# A nanobody against a pyridoxamine 5'-phosphate oxidase domain protein

The nanobody covers a mostly helical surface of its target, where alanines and a tryptophan lie among glutamates, lysines and arginines, with a short stretch of strand alongside. The target is a pyridoxamine 5'-phosphate oxidase N-terminal domain-containing protein from the Terrabacteria group. All structures here are modelled, so every effect on binding is a prediction rather than a measurement.

Target sequence: MSQNAETLKGRFGKARVARLATTSASGIPHLVPVVFALQDDVVVIAVDQKPKSTTDLKRIRNIRANSRVSLLADEYDDADWSRLWWVRADGSARVVTEGAQREEALAWLCAKYNQYRKARPDGPVIWIDITAVSGWSYTS

Starting nanobody (VHH, 116 residues): QLQLVESGGGLVQAGGSLRLSCTASGSPNLMGWFRQGPGKEREFVAYILVDDGITYYADSVKGRFTISRDNAKNTLYLQMNSLKSEDTAVYYCAAINVTPTARMVWGKGTRVTVSS

Computed backbone of the complex, before any changes:
Amino acid sequence: MSQNAETLKGRFGKARVARLATTSASGIPHLVPVVFALQDDVVVIAVDQKPKSTTDLKRIRNIRANSRVSLLADEYDDADWSRLWWVRADGSARVVTEGAQREEALAWLCAKYNQYRKARPDGPVIWIDITAVSGWSYTS
Amino acid sequence: QLQLVESGGGLVQAGGSLRLSCTASGSPNLMGWFRQGPGKEREFVAYILVDDGITYYADSVKGRFTISRDNAKNTLYLQMNSLKSEDTAVYYCAAINVTPTARMVWGKGTRVTVSS
Repeated sequence: MSQNAETLKGRFGKARVARLATTSASGIPHLVPVVFALQDDVVVIAVDQKPKSTTDLKRIRNIRANSRVSLLADEYDDADWSRLWWVRADGSARVVTEGAQREEALAWLCAKYNQYRKARPDGPVIWIDITAVSGWSYTS
Repeated sequence: QLQLVESGGGLVQAGGSLRLSCTASGSPNLMGWFRQGPGKEREFVAYILVDDGITYYADSVKGRFTISRDNAKNTLYLQMNSLKSEDTAVYYCAAINVTPTARMVWGKGTRVTVSS
């Protein structure tokens, strides 16, 4: 990746919350806040195994039907617009239910989020291979 | 730069015990062990959170293996008891720094052979 892309990835990876966009097979968009971890070009998101949040089910169904996803992280500071930025990461998602990749993803998330250290997620992981990163900042 | 050096592997009879060590050159947030048996995919064994000592184990080793850490020496241990032939593998130390992004680093591995 270019030097600009690595800077954008760094900013994205530090964010605590992003917005995950998925679409249904018929093209209906779905957008929800997520916590996540980034390592290299991979973003991981844990999913609760409880049988059914309609939100949880929709994300999984959408990804299985259409693997293309986007994540957006941003910062807005009303008092100082020099701090404004956003970064969008685009990629292909899959659902990982077991194995070493699931455990690696959970390790990344437990290292980043205290809540996951206290209550380790017991469901699948959404594994996203990032293929493009774009962004903007007020000062650039 | 985070670097990991494993030691303690060897040949042991089934039912025996072995302790693996891993020394880290940096200050990781999480350390753990993975293993890869002959012709198999890498699998999770255990990890420990450095700050609060919370541990997680794979079901296949729970009750037989113990992960621990000496913070002063920056050294991770895996005590392996009641070893079985299926525990035969190369054991890899792994560690994560979260700054600026989560970054998993791997050791070169140490071989454990359990003979029946």

Residues are numbered sequentially along each chain, not by an antibody scheme. Each round alters the incumbent, the best design so far, and is judged against it. The first incumbent is the starting nanobody, which has no reliable placement on the target.

## The binding loops and their edges

Round 1 changes binder Tyr47 to Ile, at the start of CDR2, and predicted affinity falls. Isoleucine stays hydrophobic but gives up the aromatic ring and its hydrogen-bonding hydroxyl. Neither version docks convincingly, so the loss cannot be traced to a contact. Tyr47 stays.

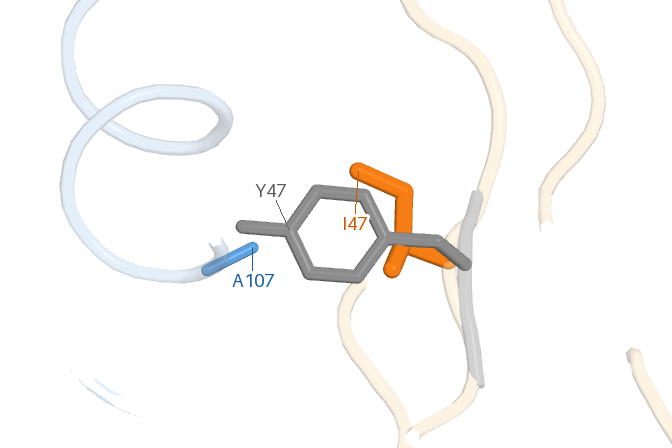
Binder Tyr47 to Ile near target Ala107, with the old binder laid onto the new pose, the old side chain gray, the new one orange and the target residue blue. Throughout, dashed lines are the polar contacts of just the one model drawn; some don't hold up in repeat predictions, and the text doesn't count them.

In round 2, binder Thr101 to Ile in CDR3 leaves predicted affinity about level. Trading a small polar side chain for a greasier one does not settle the binding mode, and the change is not kept.

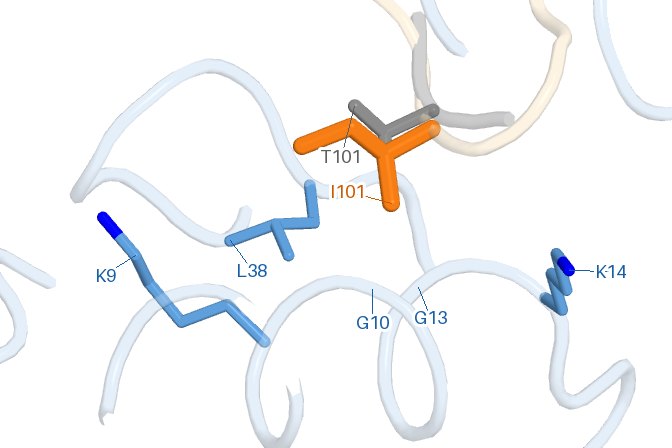
Binder Thr101 to Ile, with target Lys9, Gly10, Gly13, Lys14 and Leu38.

Round 3 tries binder Pro28 to Thr in CDR1, and predicted affinity is essentially unchanged. Removing a proline generally frees the backbone, but the nanobody's position remains uncertain either way. The incumbent keeps its proline.

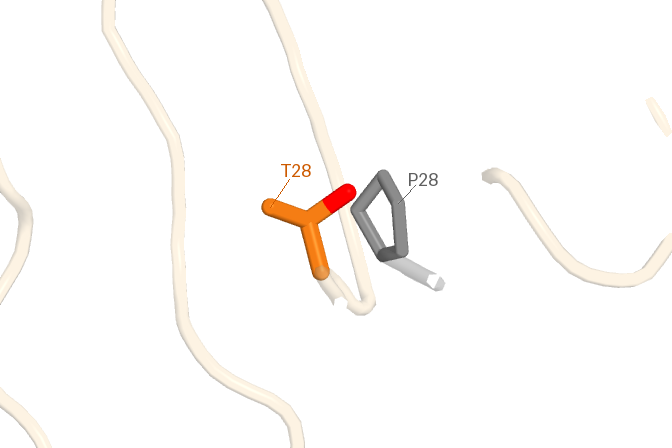
Binder Pro28 to Thr, with no target residue close enough to be drawn.

Round 4 combines two changes in the binder's CDR3, Val98 to Ala and Met104 to Phe, and predicted affinity falls. One shrinks a hydrophobic side chain, while the other replaces a flexible chain with a rigid ring. There are no dependable contacts to explain the result, and both are dropped.

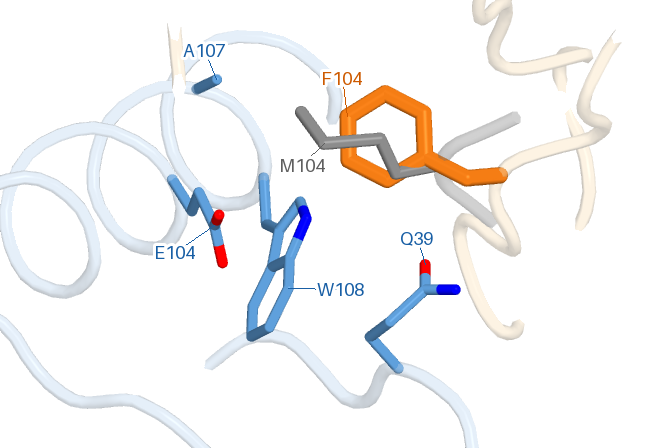
Binder Met104 to Phe, with target Gln39, Glu104, Ala107 and Trp108.

With binder Leu30 to Gln in CDR1 and Tyr47 to Leu, round 5 lowers predicted affinity. Position 30 becomes polar and position 47 loses its ring. Either could matter, but the complex is too uncertain to say how, and neither change is retained.

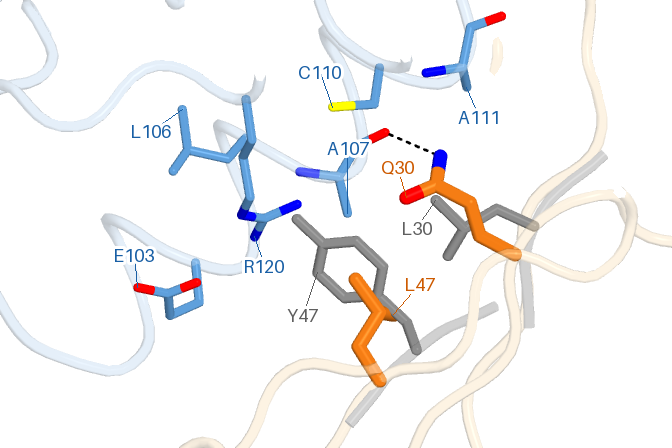
Binder Leu30 to Gln and Tyr47 to Leu, with target residues including Glu103, Ala107, Ala111 and Arg120.

Round 6 pairs binder Tyr47 to Arg with Ile96 to Glu, near the start of CDR3. Predicted affinity falls, and the pair is discarded. Both changes put charge in place of a largely nonpolar side chain, which can be costly on burial, though no trustworthy pose is available to support that explanation.

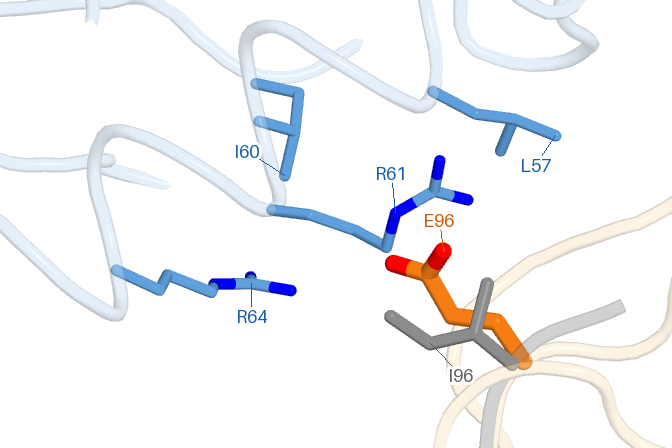
Binder Ile96 to Glu, with the old binder laid onto the new pose beside target Leu57, Ile60, Arg61 and Arg64.

In round 7, binder Ile54 to Asp in CDR2 brings a fall in predicted affinity. A branched hydrocarbon gives way to a short acid, so the position may prefer nonpolar bulk. With the docking still unresolved, no contact confirms this. Ile54 stays.

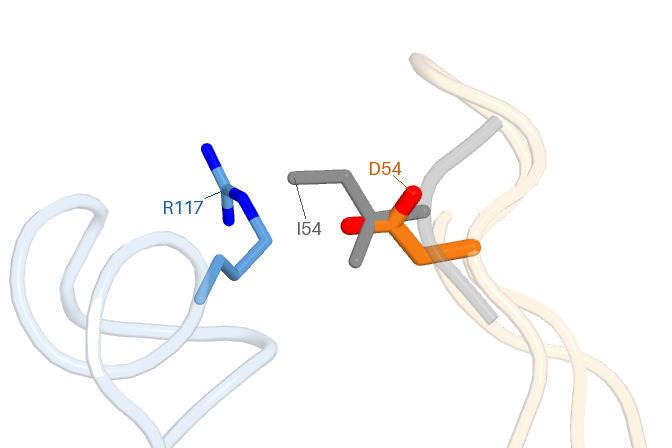
Binder Ile54 to Asp, with target Arg117.

## The helix face around target Trp108

Round 8 changes binder Ile96 to Val, and predicted affinity rises sharply. The nanobody now takes a well-defined pose, with Val96 resting against target Ala107, Trp108 and Ala111. Alanines let a partner come very close to a helix, and valine is one carbon shorter than isoleucine. A plausible reading is that it fits this shallow hydrophobic patch where isoleucine crowds it, although there is no reliable earlier pose for comparison. Val96 is carried forward.

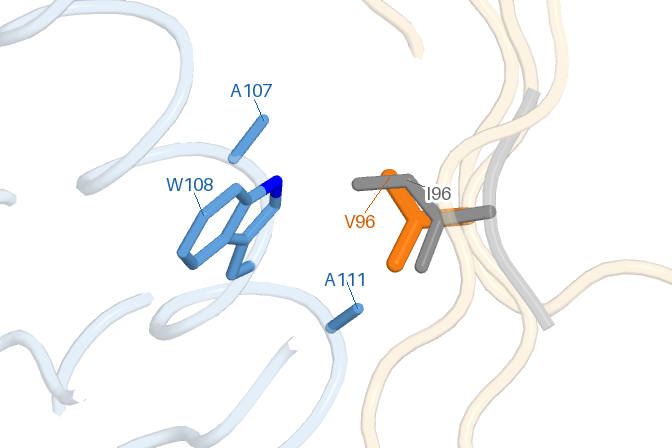
Binder Ile96 to Val, with target Ala107, Trp108 and Ala111.

Round 9 takes binder Ala102 to Leu in CDR3, giving a large rise in predicted affinity. Ala102 touches target Trp108 and makes a backbone-to-backbone hydrogen bond with target Leu38. Leucine keeps the tryptophan contact without that bond. Packing also disappears between binder Asn29 and target Ala111, binder Pro100 and target Lys14, and binder Thr101 and target Gly13.

These losses do not explain a gain. The larger side chain may cover the indole ring more fully, burying enough nonpolar surface to outweigh them. Leu102 joins Val96 in the incumbent.

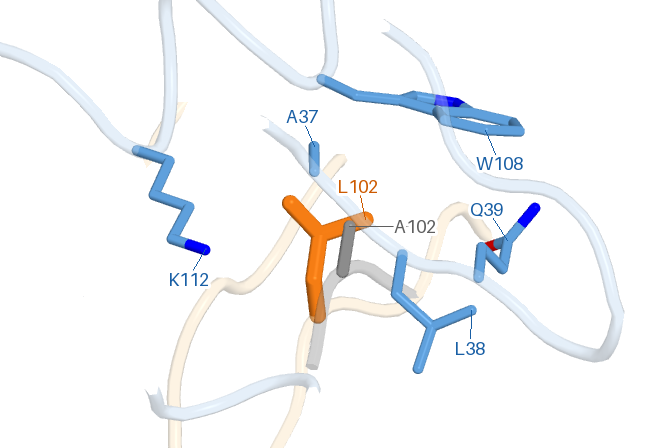
Binder Ala102 to Leu, with target Ala37, Leu38, Gln39, Trp108 and Lys112.

## The rim at target Arg117 and Arg120

Round 10 makes binder Leu49 to Glu in CDR2 together with Thr101 to Ser, and predicted affinity falls steeply. Leu49 lies against target Arg117, and glutamate keeps that packing while adding a salt bridge. Binder Asp52 also gains a salt bridge to that arginine, and binder Tyr47 gains packing against target Arg120. Position 101 has no lasting target contact before or after.

The added contacts do not account for the fall. Pulling a carboxylate out of water may cost more than the ion pairs repay, or serine may alter the shape of CDR3. Neither change is kept.

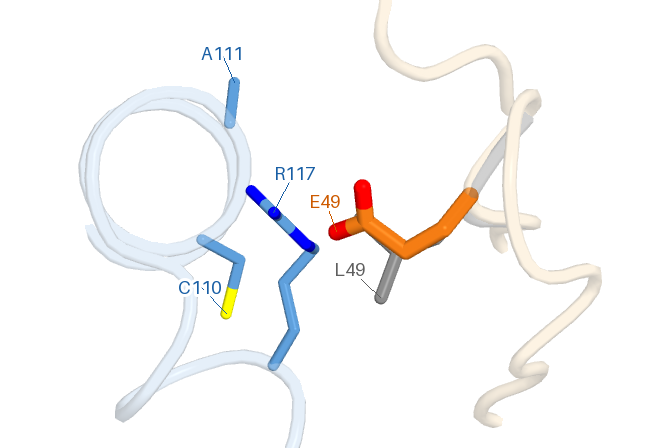
Binder Leu49 to Glu, with target Cys110, Ala111 and Arg117.

Binder Tyr56 to Asp, at the far end of CDR2, and Leu102 to Val make up round 11, in which predicted affinity falls. The tyrosine's packing against target Arg120 is replaced by a salt bridge. Val102 still meets target Trp108 and also touches Lys112. Elsewhere, binder Thr101 regains target Gly13, while binder Tyr47 loses target Ala107.

An aromatic ring offers arginine a broad surface that an exposed ion pair may not replace, and valine may cover the tryptophan less well than leucine. The round cannot separate these effects, and the incumbent stands.

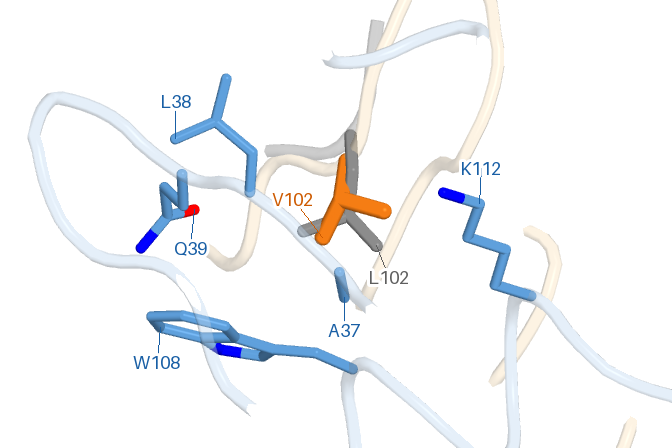
Binder Leu102 to Val, with target Ala37, Leu38, Gln39, Trp108 and Lys112.

## The central helix and the neighbouring strand

Round 12 introduces binder Leu30 to Tyr and Val98 to Phe. Predicted affinity falls a long way. In the incumbent, Leu30 sits on target Ala107, and Val98 on target Ala111 and Lys112. With both aromatic rings present, the nanobody no longer has a dependable pose. The helix face probably leaves too little room for at least one of them, and both are set aside.

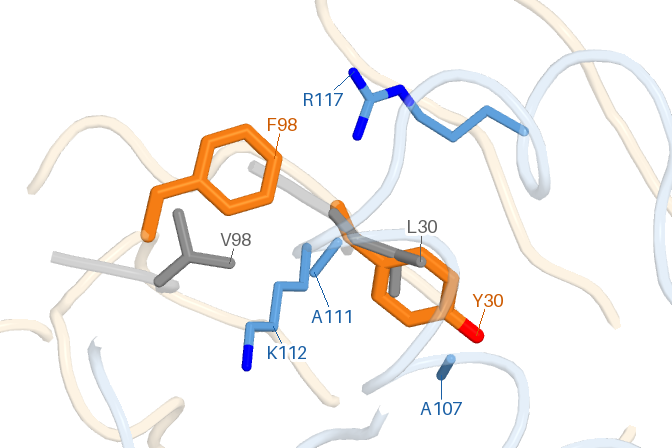
Binder Leu30 to Tyr and Val98 to Phe, with target Ala107, Ala111, Lys112 and Arg117.

Round 13 tests binder Met104 to Phe alone, and the fall in predicted affinity is large. Methionine nestles against target Glu104 and Trp108, while its backbone hydrogen-bonds to target Gln39. With phenylalanine, the placement of the whole binder becomes uncertain. Unlike round 4, this round isolates the change, and it suggests that the site suits a slender, flexible chain better than a rigid ring. Met104 stays.

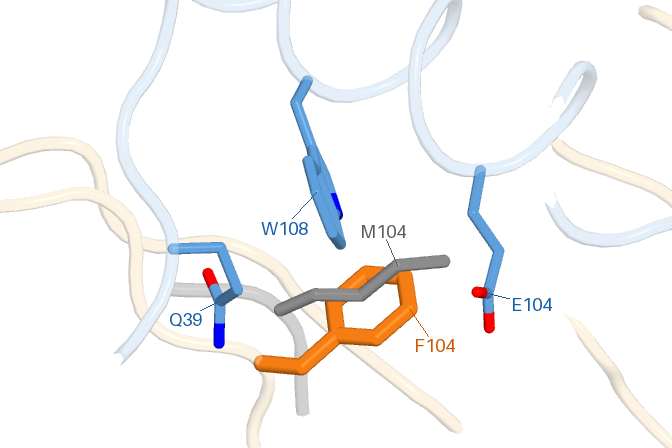
Binder Met104 to Phe, with target Gln39, Glu104 and Trp108.

In round 14, binder Thr101 to Gln and Leu102 to Tyr send predicted affinity sharply down. Beforehand, Thr101 has no persistent partner and Leu102 leans on target Trp108; afterwards, no clear binding mode remains. Tyrosine may be too bulky or too polar for the leucine's place, but a contribution from glutamine cannot be excluded. The incumbent is unchanged.

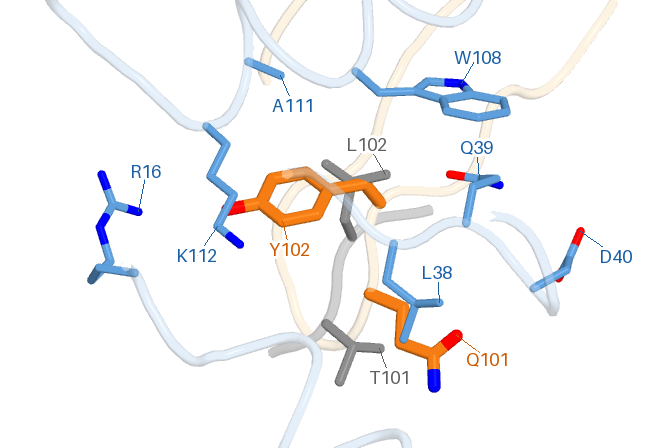
Binder Thr101 to Gln and Leu102 to Tyr, with target residues including Arg16, Leu38, Asp40, Trp108 and Lys112.

## CDR3 beside the target's N-terminal helix

Round 15 changes binder Asn97 to Thr and Thr101 to Arg, and predicted affinity rises. Position 97 makes no stable target contact in either form. Position 101, previously unengaged, now forms a salt bridge with target Glu6, hydrogen-bonds to that residue's backbone and lies against target Gly10. Meanwhile, binder Arg103 loses its salt bridge to target Asp40.

Arginine's length and positive charge appear to suit an acidic site beyond threonine's reach. That is a plausible source of the gain, but Thr97 could also help by shaping the loop, and neither is tested alone. Both are carried forward.

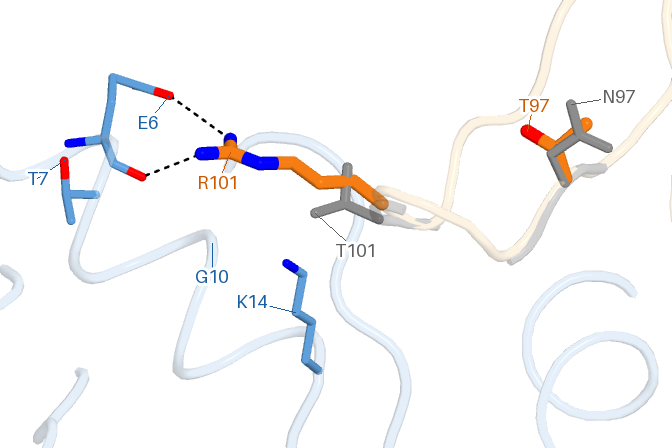
Binder Asn97 to Thr and Thr101 to Arg, with target Glu6, Thr7, Gly10 and Lys14.

Round 16 tries binder Leu102 to Asn, and predicted affinity falls heavily. Asparagine hydrogen-bonds to the backbone of target Leu38 but gives up the packing against Trp108. Binder Tyr47 also loses target Ala107, binder Ile54 loses target Arg117, and binder Arg101 loses its hydrogen bond to the backbone of target Glu6. Since asparagine and leucine are broadly similar in shape, the result suggests that nonpolar contact matters more here than a hydrogen bond to the strand. Leu102 stays.

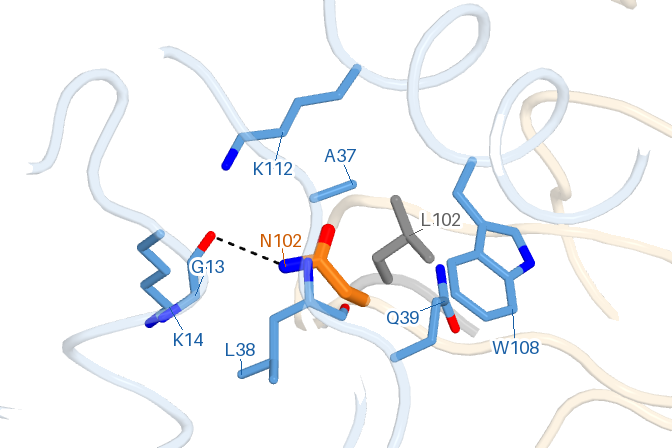
Binder Leu102 to Asn, with target residues including Lys14, Leu38, Gln39, Trp108 and Lys112.

## The whole interface

The best design is the incumbent from round 15, carrying Ile96 to Val, Asn97 to Thr, Thr101 to Arg and Ala102 to Leu. Its predicted affinity is far above that of the start, and its interface is modelled with confidence.

Final sequence: QLQLVESGGGLVQAGGSLRLSCTASGSPNLMGWFRQGPGKEREFVAYILVDDGITYYADSVKGRFTISRDNAKNTLYLQMNSLKSEDTAVYYCAAVTVTPRLRMVWGKGTRVTVSS

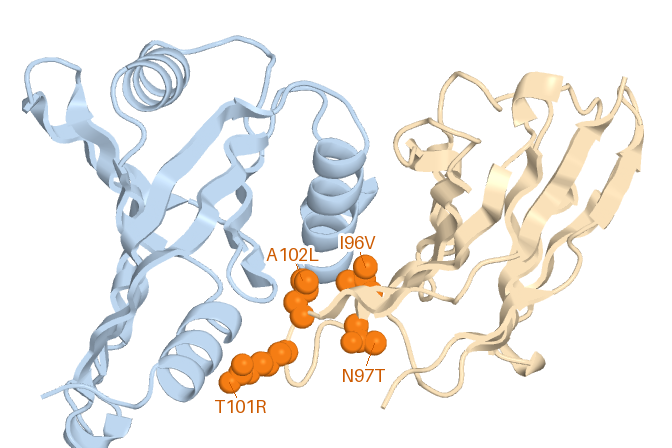
The whole final complex, with the target pale blue, the binder pale orange and the side chains that differ from the start shown as orange spheres.

The predictions favor a close-fitting aliphatic centre over target Ala107, Trp108 and Ala111. On the binder, that means valine at 96, leucine at 102 and flexible methionine at 104, each supported by a single-change comparison, with Leu30 and Val98 alongside.

At the arginine rim, the favored design offers hydrophobic and aromatic surfaces. Binder Leu49 and Ile54 meet target Arg117, while binder Tyr47 and Tyr56 both pack against and hydrogen-bond to target Arg120. Positive charge appears opposite the target's acids, with binder Arg101, introduced together with Thr97, reaching Glu6 and binder Arg42 pairing with Glu104. Binder Phe34 and Trp106 also touch target Glu104, and binder Phe44 touches Glu103, though none of these framework positions is varied.

The predictions argue against phenylalanine at binder position 104, asparagine at 102 and, in the starting design, isoleucine at 47 or aspartate at 54. Paired changes warn more tentatively against aromatic rings at 30, 98 and 102 and acids at 49 and 56. Overall, they favor preserving snug nonpolar packing over trading it for a salt bridge or hydrogen bond.